The target is the signaling pathway modulator ZraP from Marinobacter. Its site is mostly helical, with nonpolar side chains lying among polar and charged ones. Every structure and binding effect described here is computed, not measured.

Target sequence: MMENSMKLAKFIGSALVALTISAPAIAQQSPGGQPDQVGQLAQMVGLSEEQQTEIRGIIDDMQGEIGELRQDARSLQEDLQEQIKPDYDESAIRDNAAKLGDVTGEIAALSALMQAKVDAVFTQEQRDELDRRMKQMQQQMQQQRQMMQPQGQQ

The starting design is an 88-residue minibinder: DDDSDFYRRMFLQVFFYSNEIIEEVKGDDDLDEEDRREEVFRLASEYASEVIERFKDYDDDDDDDDDLEDFIYQLLQLLAQIILNFLS

Predicted starting complex, target first:
């Protein structure tokens, strides 16, 4: 837990410098000055304008519902935390947990559906390119870690 | 071997969470730049934990767990910075 938080802080410091240099050099800036995450994805795998419009539509269609469900889940989680007390009500805890389960299930379904719809917009060549780039990035990070830890972690 | 789609599926879930972060912080005129930055990275850290939980099957090798966790955090930091640049 704390170890992950400290790794996150280290990544933030290192990644910010690299991202700032790369983003201005590669991104063709949108009217807002910086490309959003769809624009960055478009530059990564070569999305057409039509594909970008389609992906933004998928996100717009589902984003509001998922956001509302996440707020509901947070409220239910807060309610559950408040119910953890010596004079607890088991029935109330179970009712809230069941509601949280229903909301969490809906979020999972919409999340998977949005991801599948976005993935379906890609051509197969674009899917292969995305997977190759992500695998390449992970391998580069792994190799850098082995150079920093030259012992038998291999 | 069938793991060729694994990294794409992981990225798509990270990409999905980047849109969730935008929804949470966009249009909130009460957030100044520092508060928005803090909220974006707070949400990114929370969602990174969810992605790690979803795709983590390792319990046998600390380096494999660290590599996957580091990769997921780095992807989310990349997307968080993209979000901050977009919103600024």
């Amino acid at each position: 837990m704390m170890e992950n938080s400290m790794k996150l802080a280290k990544f933030i410091g290192s990644a910010l410098v690299a991202l700032t240099i790369s983003a201005p050099a590669i991104a063709q800036q949108s009217p807002g000055g910086q490309p959003d995450q769809v624009g960055q994805l478009a530059q990564m795998v070569g999305l057409s304008e039509e594909q970008q419009t389609e992906i933004r539509g998928i996100i717009d269609d589902m984003q509001g519902e998922i956001g509302e469900l996440r707020q509901d889940a947070r409220s239910l989680q807060e309610d559950l935390q408040e119910q953890i007390k010596p004079d607890y009500d088991e029935s109330a805890i179970r009712d809230n947990a069941a509601k949280l389960g229903d909301v969490t299930g809906e979020i999972a379904a919409l999340s998977a559906l949005m991801q599948a719809k976005v993935d379906a917009v890609f051509t197969q060549e674009q899917r292969d390119e995305l997977d190759r780039r992500m695998k390449q990035m992970q391998q580069q990070m792994q190799q850098q870690r082995q150079m920093m830890q030259p012992q038998g972690q291999q | 071997d069938d793991d060729s789609d694994f990294y794409r599926r992981m990225f798509l879930q990270v990409f999905f969470y980047s849109n969730e972060i935008i929804e949470e912080v966009k249009g909130d005129d009460d957030l100044d730049e520092e508060d928005r930055r803090e909220e974006v990275f707070r949400l990114a850290s929370e969602y990174a934990s969810e992605v790690i939980e979803r795709f983590k099957d390792y319990d046998d090798d600390d380096d494999d767990d660290d590599d996957l966790e580091d990769f997921i955090y780095q992807l989310l930091q990349l997307l968080a910075q993209i979000i901050l640049n977009f919103l600024s």

Problem: If we introduce N85->R in the binder's third helix, should we expect an improvement?

Solution: No, a decline is predicted. N85 only grazes target Q34, and arginine finds no lasting partner. The pose shifts: binder S18 gains a hydrogen bond to target Q37, while binder L75 leaves target M134. The starting design remains the running best.

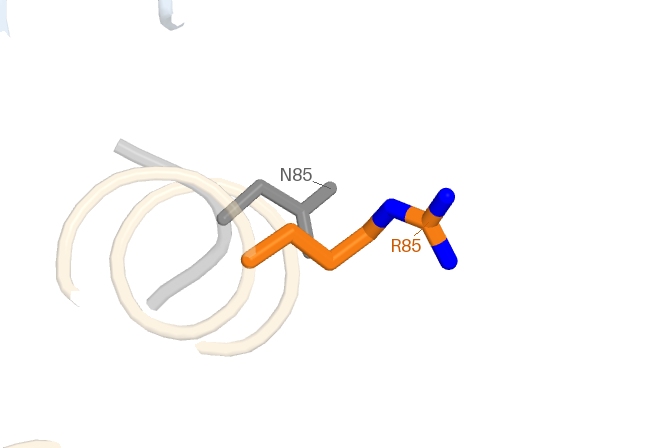
N85->R, with the old binder overlaid on the new pose, has the old side chain in gray and the new in orange; target residues, blue in close-ups, are too distant to appear. The close-ups each come from a single predicted structure, whose polar contacts are dashed; the discussion ignores those that don't recur across predictions.

Problem: Do Y7->M, Y47->A, D63->T and D67->Q together make a better binder?

Solution: No, they are predicted to make a far worse one. In the running best, Y7 rests against target M134, K135 and Q138, Y47 meets target R70, and D67 bonds with target Q142 and R145; loop residue D63 has no stable contact. The variant cannot be placed reliably, so its contacts are unknown and no single substitution can be blamed.

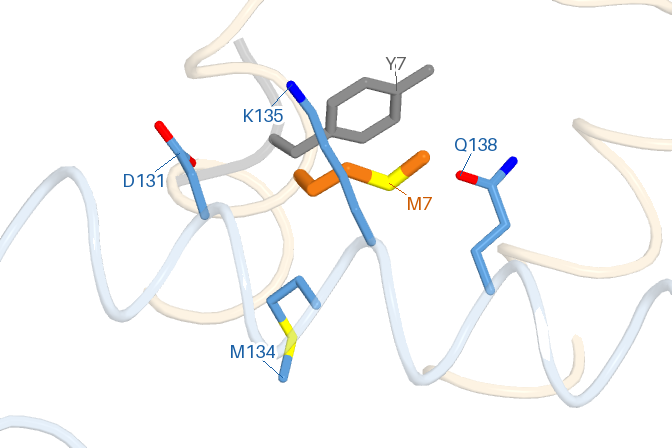
Y7->M is shown with target D131, M134, K135 and Q138.

Problem: How does Q77->A, in the third helix, rate as a change to binding?

Solution: Neutral, by prediction. Glutamine skims target L8 and I12, whereas alanine sits against target F11. Other contacts come and go, including a lost hydrogen bond between binder N19 and target Q37, and these changes may cancel. The running best stands.

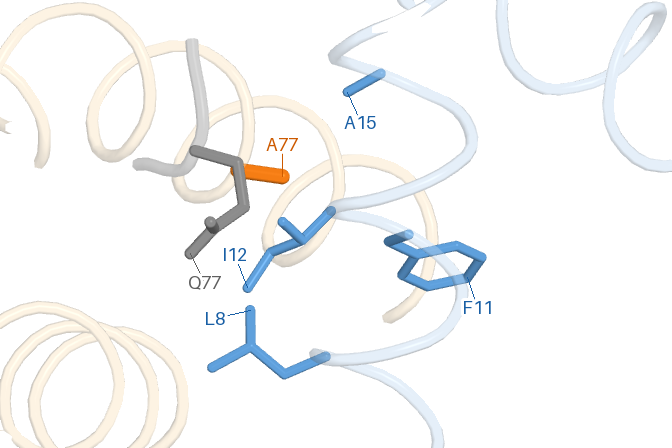
Q77->A is shown with target L8, F11, I12 and A15.

Problem: Relative to the running best, is the variant with N19->T and Q77->A tighter or looser?

Solution: Tighter, as modelled, and both substitutions carry forward. In the first helix, T19 keeps asparagine's packing against target Q37 and I59, but trades a hydrogen bond to Q37 for another to target Q63. A77 has no persistent contact here. Since Q77->A alone is neutral, threonine probably supplies the gain, alone or in partnership with it.

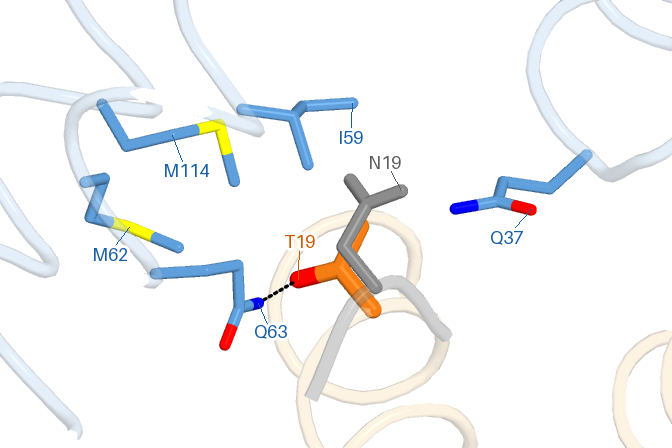
N19->T is shown with target Q37, I59 and Q63.

Problem: Should we expect F16->L, I22->Y, F41->Y and F86->Q to improve the binder?

Solution: Yes, improvement is expected, and all four are kept. In the first helix, L16 retains target M114 and Q115 and exchanges S111 for the nonpolar I59 and V118. In the second, Y41 reaches target L8 and I12, where phenylalanine has no regular contact. Binder position 22 still just brushes target Q37, and Q86 keeps target D36 but loses P35. The new hydrophobic packing plausibly helps, though this trial isolates no substitution.

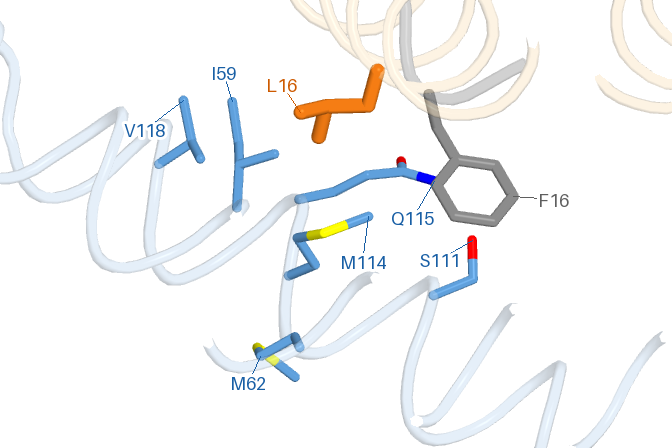
F16->L is shown with target I59, S111, M114, Q115 and V118.

Problem: Does D70->E, in the third helix, make this a better binder?

Solution: No, it is predicted to be no different, and D70 stays. Either acid touches target F11 and forms a salt bridge with target R145. The longer glutamate adds packing against target M141 and R145, but other contacts along the binder's helix fall away.

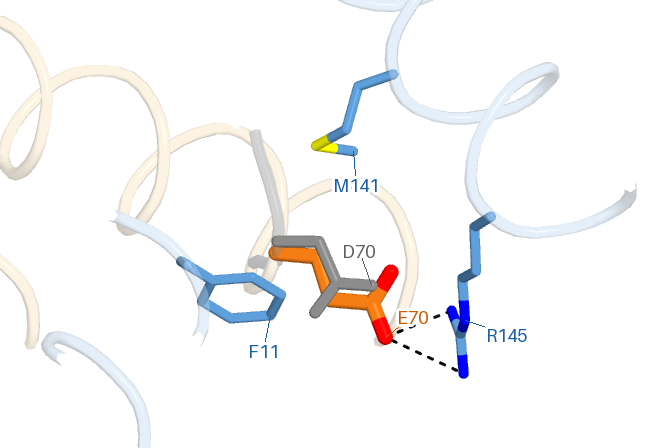
D70->E is shown with target F11, M141 and R145.

Problem: How should L76->F, in the third helix, be rated?

Solution: Most likely beneficial, according to the prediction, and it joins the running best. Leucine holds no target contact, and phenylalanine only grazes target L8. Meanwhile, binder F11 and L78 lose target L41 and I26, respectively. The contacts do not explain the gain.

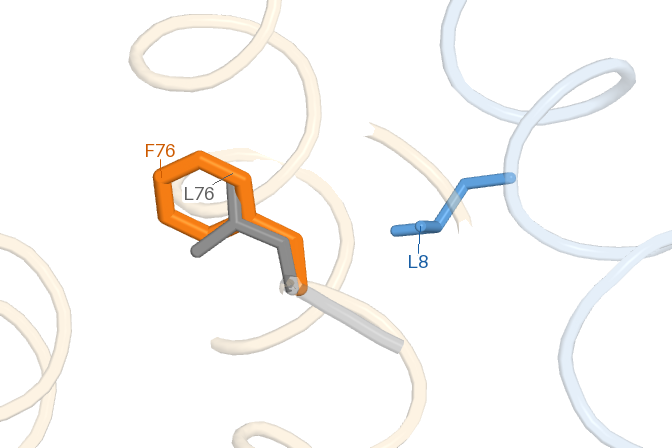
L76->F is shown with target L8.

Problem: Does F11->H, in the binder's first helix, give a tighter or a looser binder than the running best?

Solution: Looser, as computed, so phenylalanine stays. Both rings lie against target L130 and M134. Histidine is smaller and more polar, and probably suits these nonpolar neighbors less well even though it reaches them.

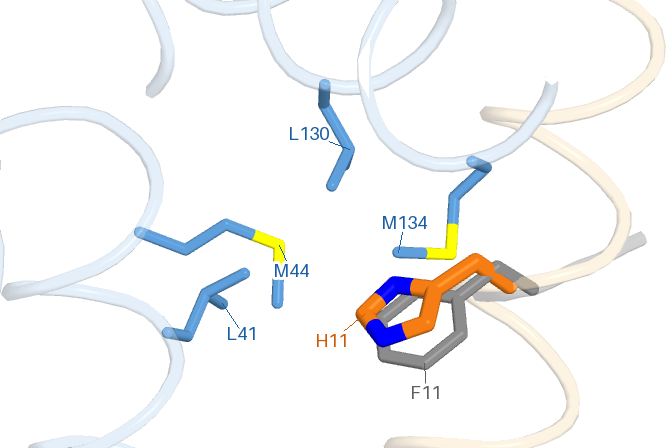
Binder F11->H is shown with target L41, M44, L130 and M134.

Problem: If we introduce Q13->R in the first helix, should binding improve?

Solution: No, expect no meaningful change. Arginine keeps glutamine's packing against target Q115 and adds a hydrogen bond to it. That bond may do little more than replace one with water. Q13 is retained.

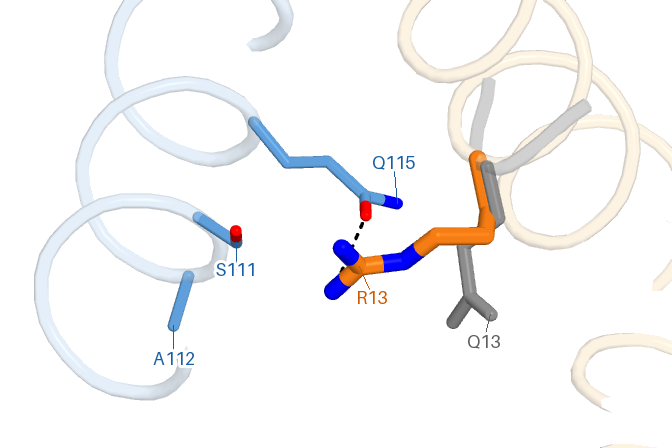
Q13->R is shown with target S111, A112 and Q115.

Problem: Is the binder better with R8->Y, L12->V, E20->S and Q74->E?

Solution: No, predicted binding is about the same, and none is adopted. Y8 replaces arginine's salt bridge to target D119 with a hydrogen bond, avoids a like charge beside target R127, and reaches target F122. The shorter V12 gives up leucine's packing against target D119, F122 and L130. S20 swaps a salt bridge to target R70 for a hydrogen bond, and E74 keeps target M141 but loses A15. Gains may offset losses.

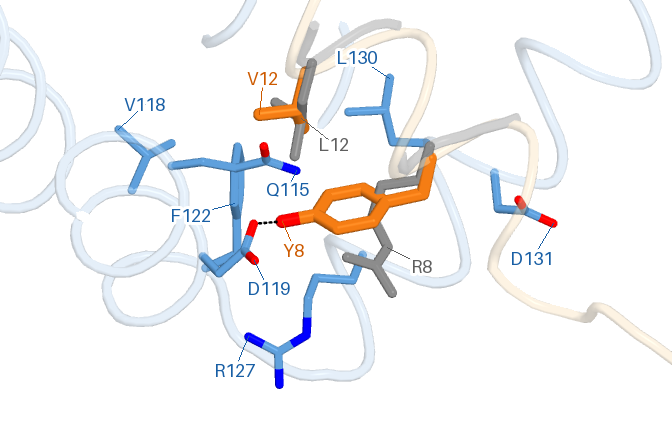
R8->Y and L12->V are shown with target D119, F122, R127 and L130.

Problem: How does Q74->V, in the third helix, rate for binding?

Solution: Neutral in the model, so the running best is unchanged. Valine preserves glutamine's contacts with target A15 and M141 and adds target F11. A more hydrophobic side chain looks suited to this patch, yet brings no evident benefit.

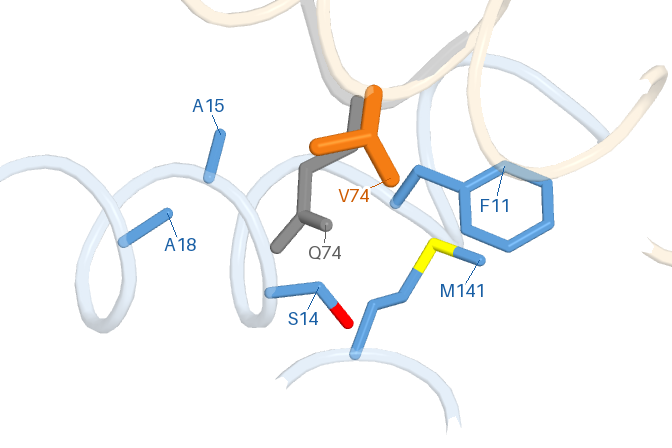
Q74->V is shown with target F11, A15 and M141.

Problem: Compared with the running best, do S4->G, Y7->A, E23->D and D70->G tighten or loosen binding?

Solution: They are predicted to loosen it, and are set aside. A7 scarcely reaches target M134, whereas tyrosine lies across M134, K135 and Q138. G70 loses the salt bridge to target R145. Binder position 4 remains peripheral, and D23 still meets target Q63. The lost ring and charge are likely causes, but their effects cannot be separated.

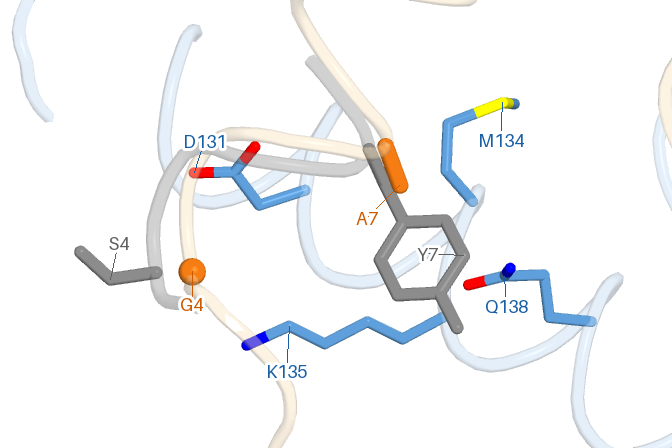
Y7->A and S4->G are shown with target D131, M134, K135 and Q138.

Problem: Would we expect an improvement from S4->H and D67->E?

Solution: No, little change is expected, and neither is kept. Loop position 4 skims target D131 either way. E67 keeps the hydrogen bond to target Q142 but loses the salt bridge to target R145. That bridge may be dispensable, perhaps because binder D70 also pairs with R145.

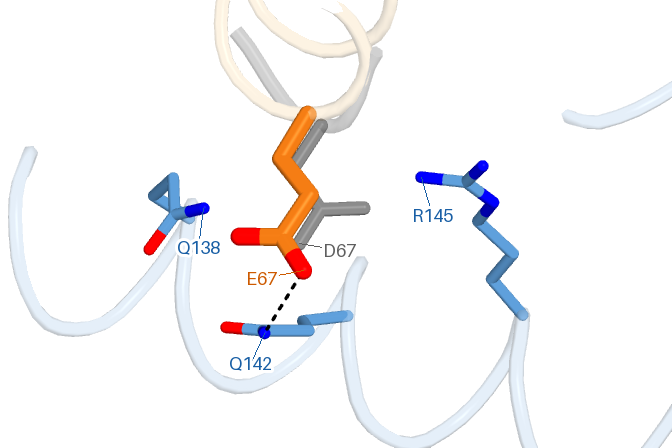
D67->E is shown with target Q138, Q142 and R145.

Problem: Does L16->E, in the first helix, make a better binder?

Solution: Yes, the prediction is that it does, and this becomes the running best. Glutamate keeps leucine's contacts with target M114 and Q115, leaves target I59, and hydrogen-bonds to target S111. Its carbon stem probably preserves packing while its tip satisfies the serine hydroxyl. Other contacts also rearrange, with binder F11 regaining target L41.

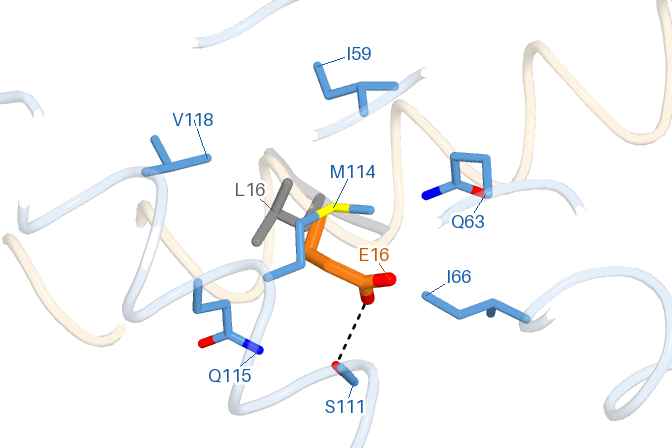
L16->E is shown with target I59, S111, M114 and Q115.

Problem: With binder E16 in place, how does F11->H rate?

Solution: Strongly harmful, by prediction, and it is not adopted. Binder F11 now nestles against target L41, L130 and M134, while the histidine variant has no dependable placement. This again suggests a need for a nonpolar side chain, though the contacts cannot establish why the penalty is larger.

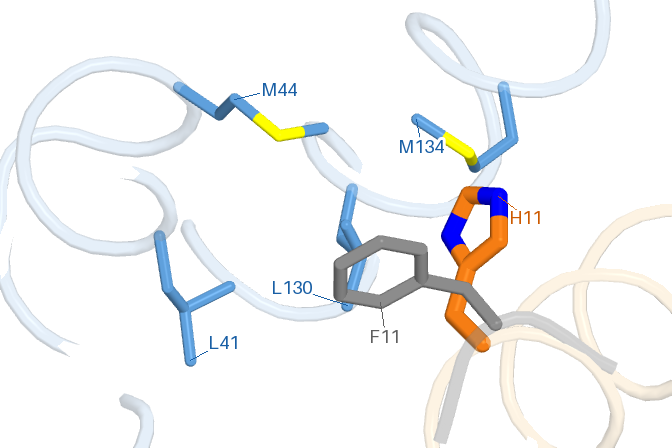
Binder F11->H, overlaid on the earlier design's pose, is shown with target L41, M44, L130 and M134.

The overall best comes from the L16->E trial. It has a confidently modelled interface and is predicted to bind far better than the start, from which it differs by F16->E, N19->T, I22->Y, F41->Y, L76->F, Q77->A and F86->Q.

Final sequence: DDDSDFYRRMFLQVFEYSTEIYEEVKGDDDLDEEDRREEVYRLASEYASEVIERFKDYDDDDDDDDDLEDFIYQLFALLAQIILNQLS

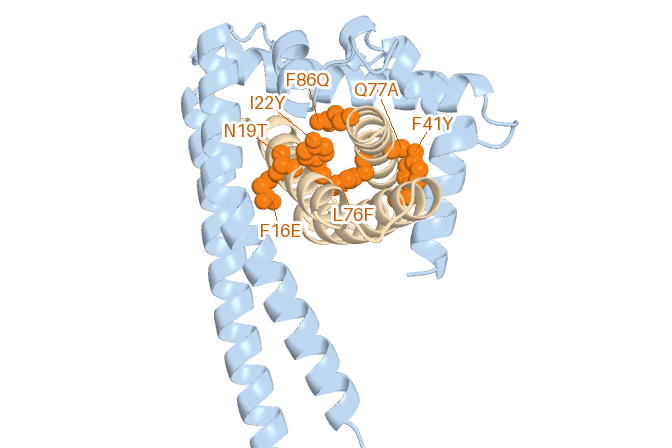
The whole final complex has the target in pale blue, the binder in pale orange, and side chains that differ from the start as orange spheres.

The predictions favor a first helix with a hydrophobic center. Binder F11 covers target L41, L130 and M134, flanked by binder Y7 against target M134, K135 and Q138. Binder F15 and the third helix's F71 also pack broadly, though neither is tested by substitution.

Around that center, they favor polar groups with matching partners: glutamate at binder position 16 for target S111, threonine at 19 for target Q63, and either acid at 70 for target R145. Binder Y41 extends the interface to target L8 and I12, although its benefit is not isolated, and phenylalanine is preferred at 76 for unclear reasons.

The predictions argue against histidine at binder position 11, arginine at 85, and combinations that strip away Y7's ring along with an acid facing target R145. Simply adding contacts at binder positions 13, 70 or 74 brings no expected gain.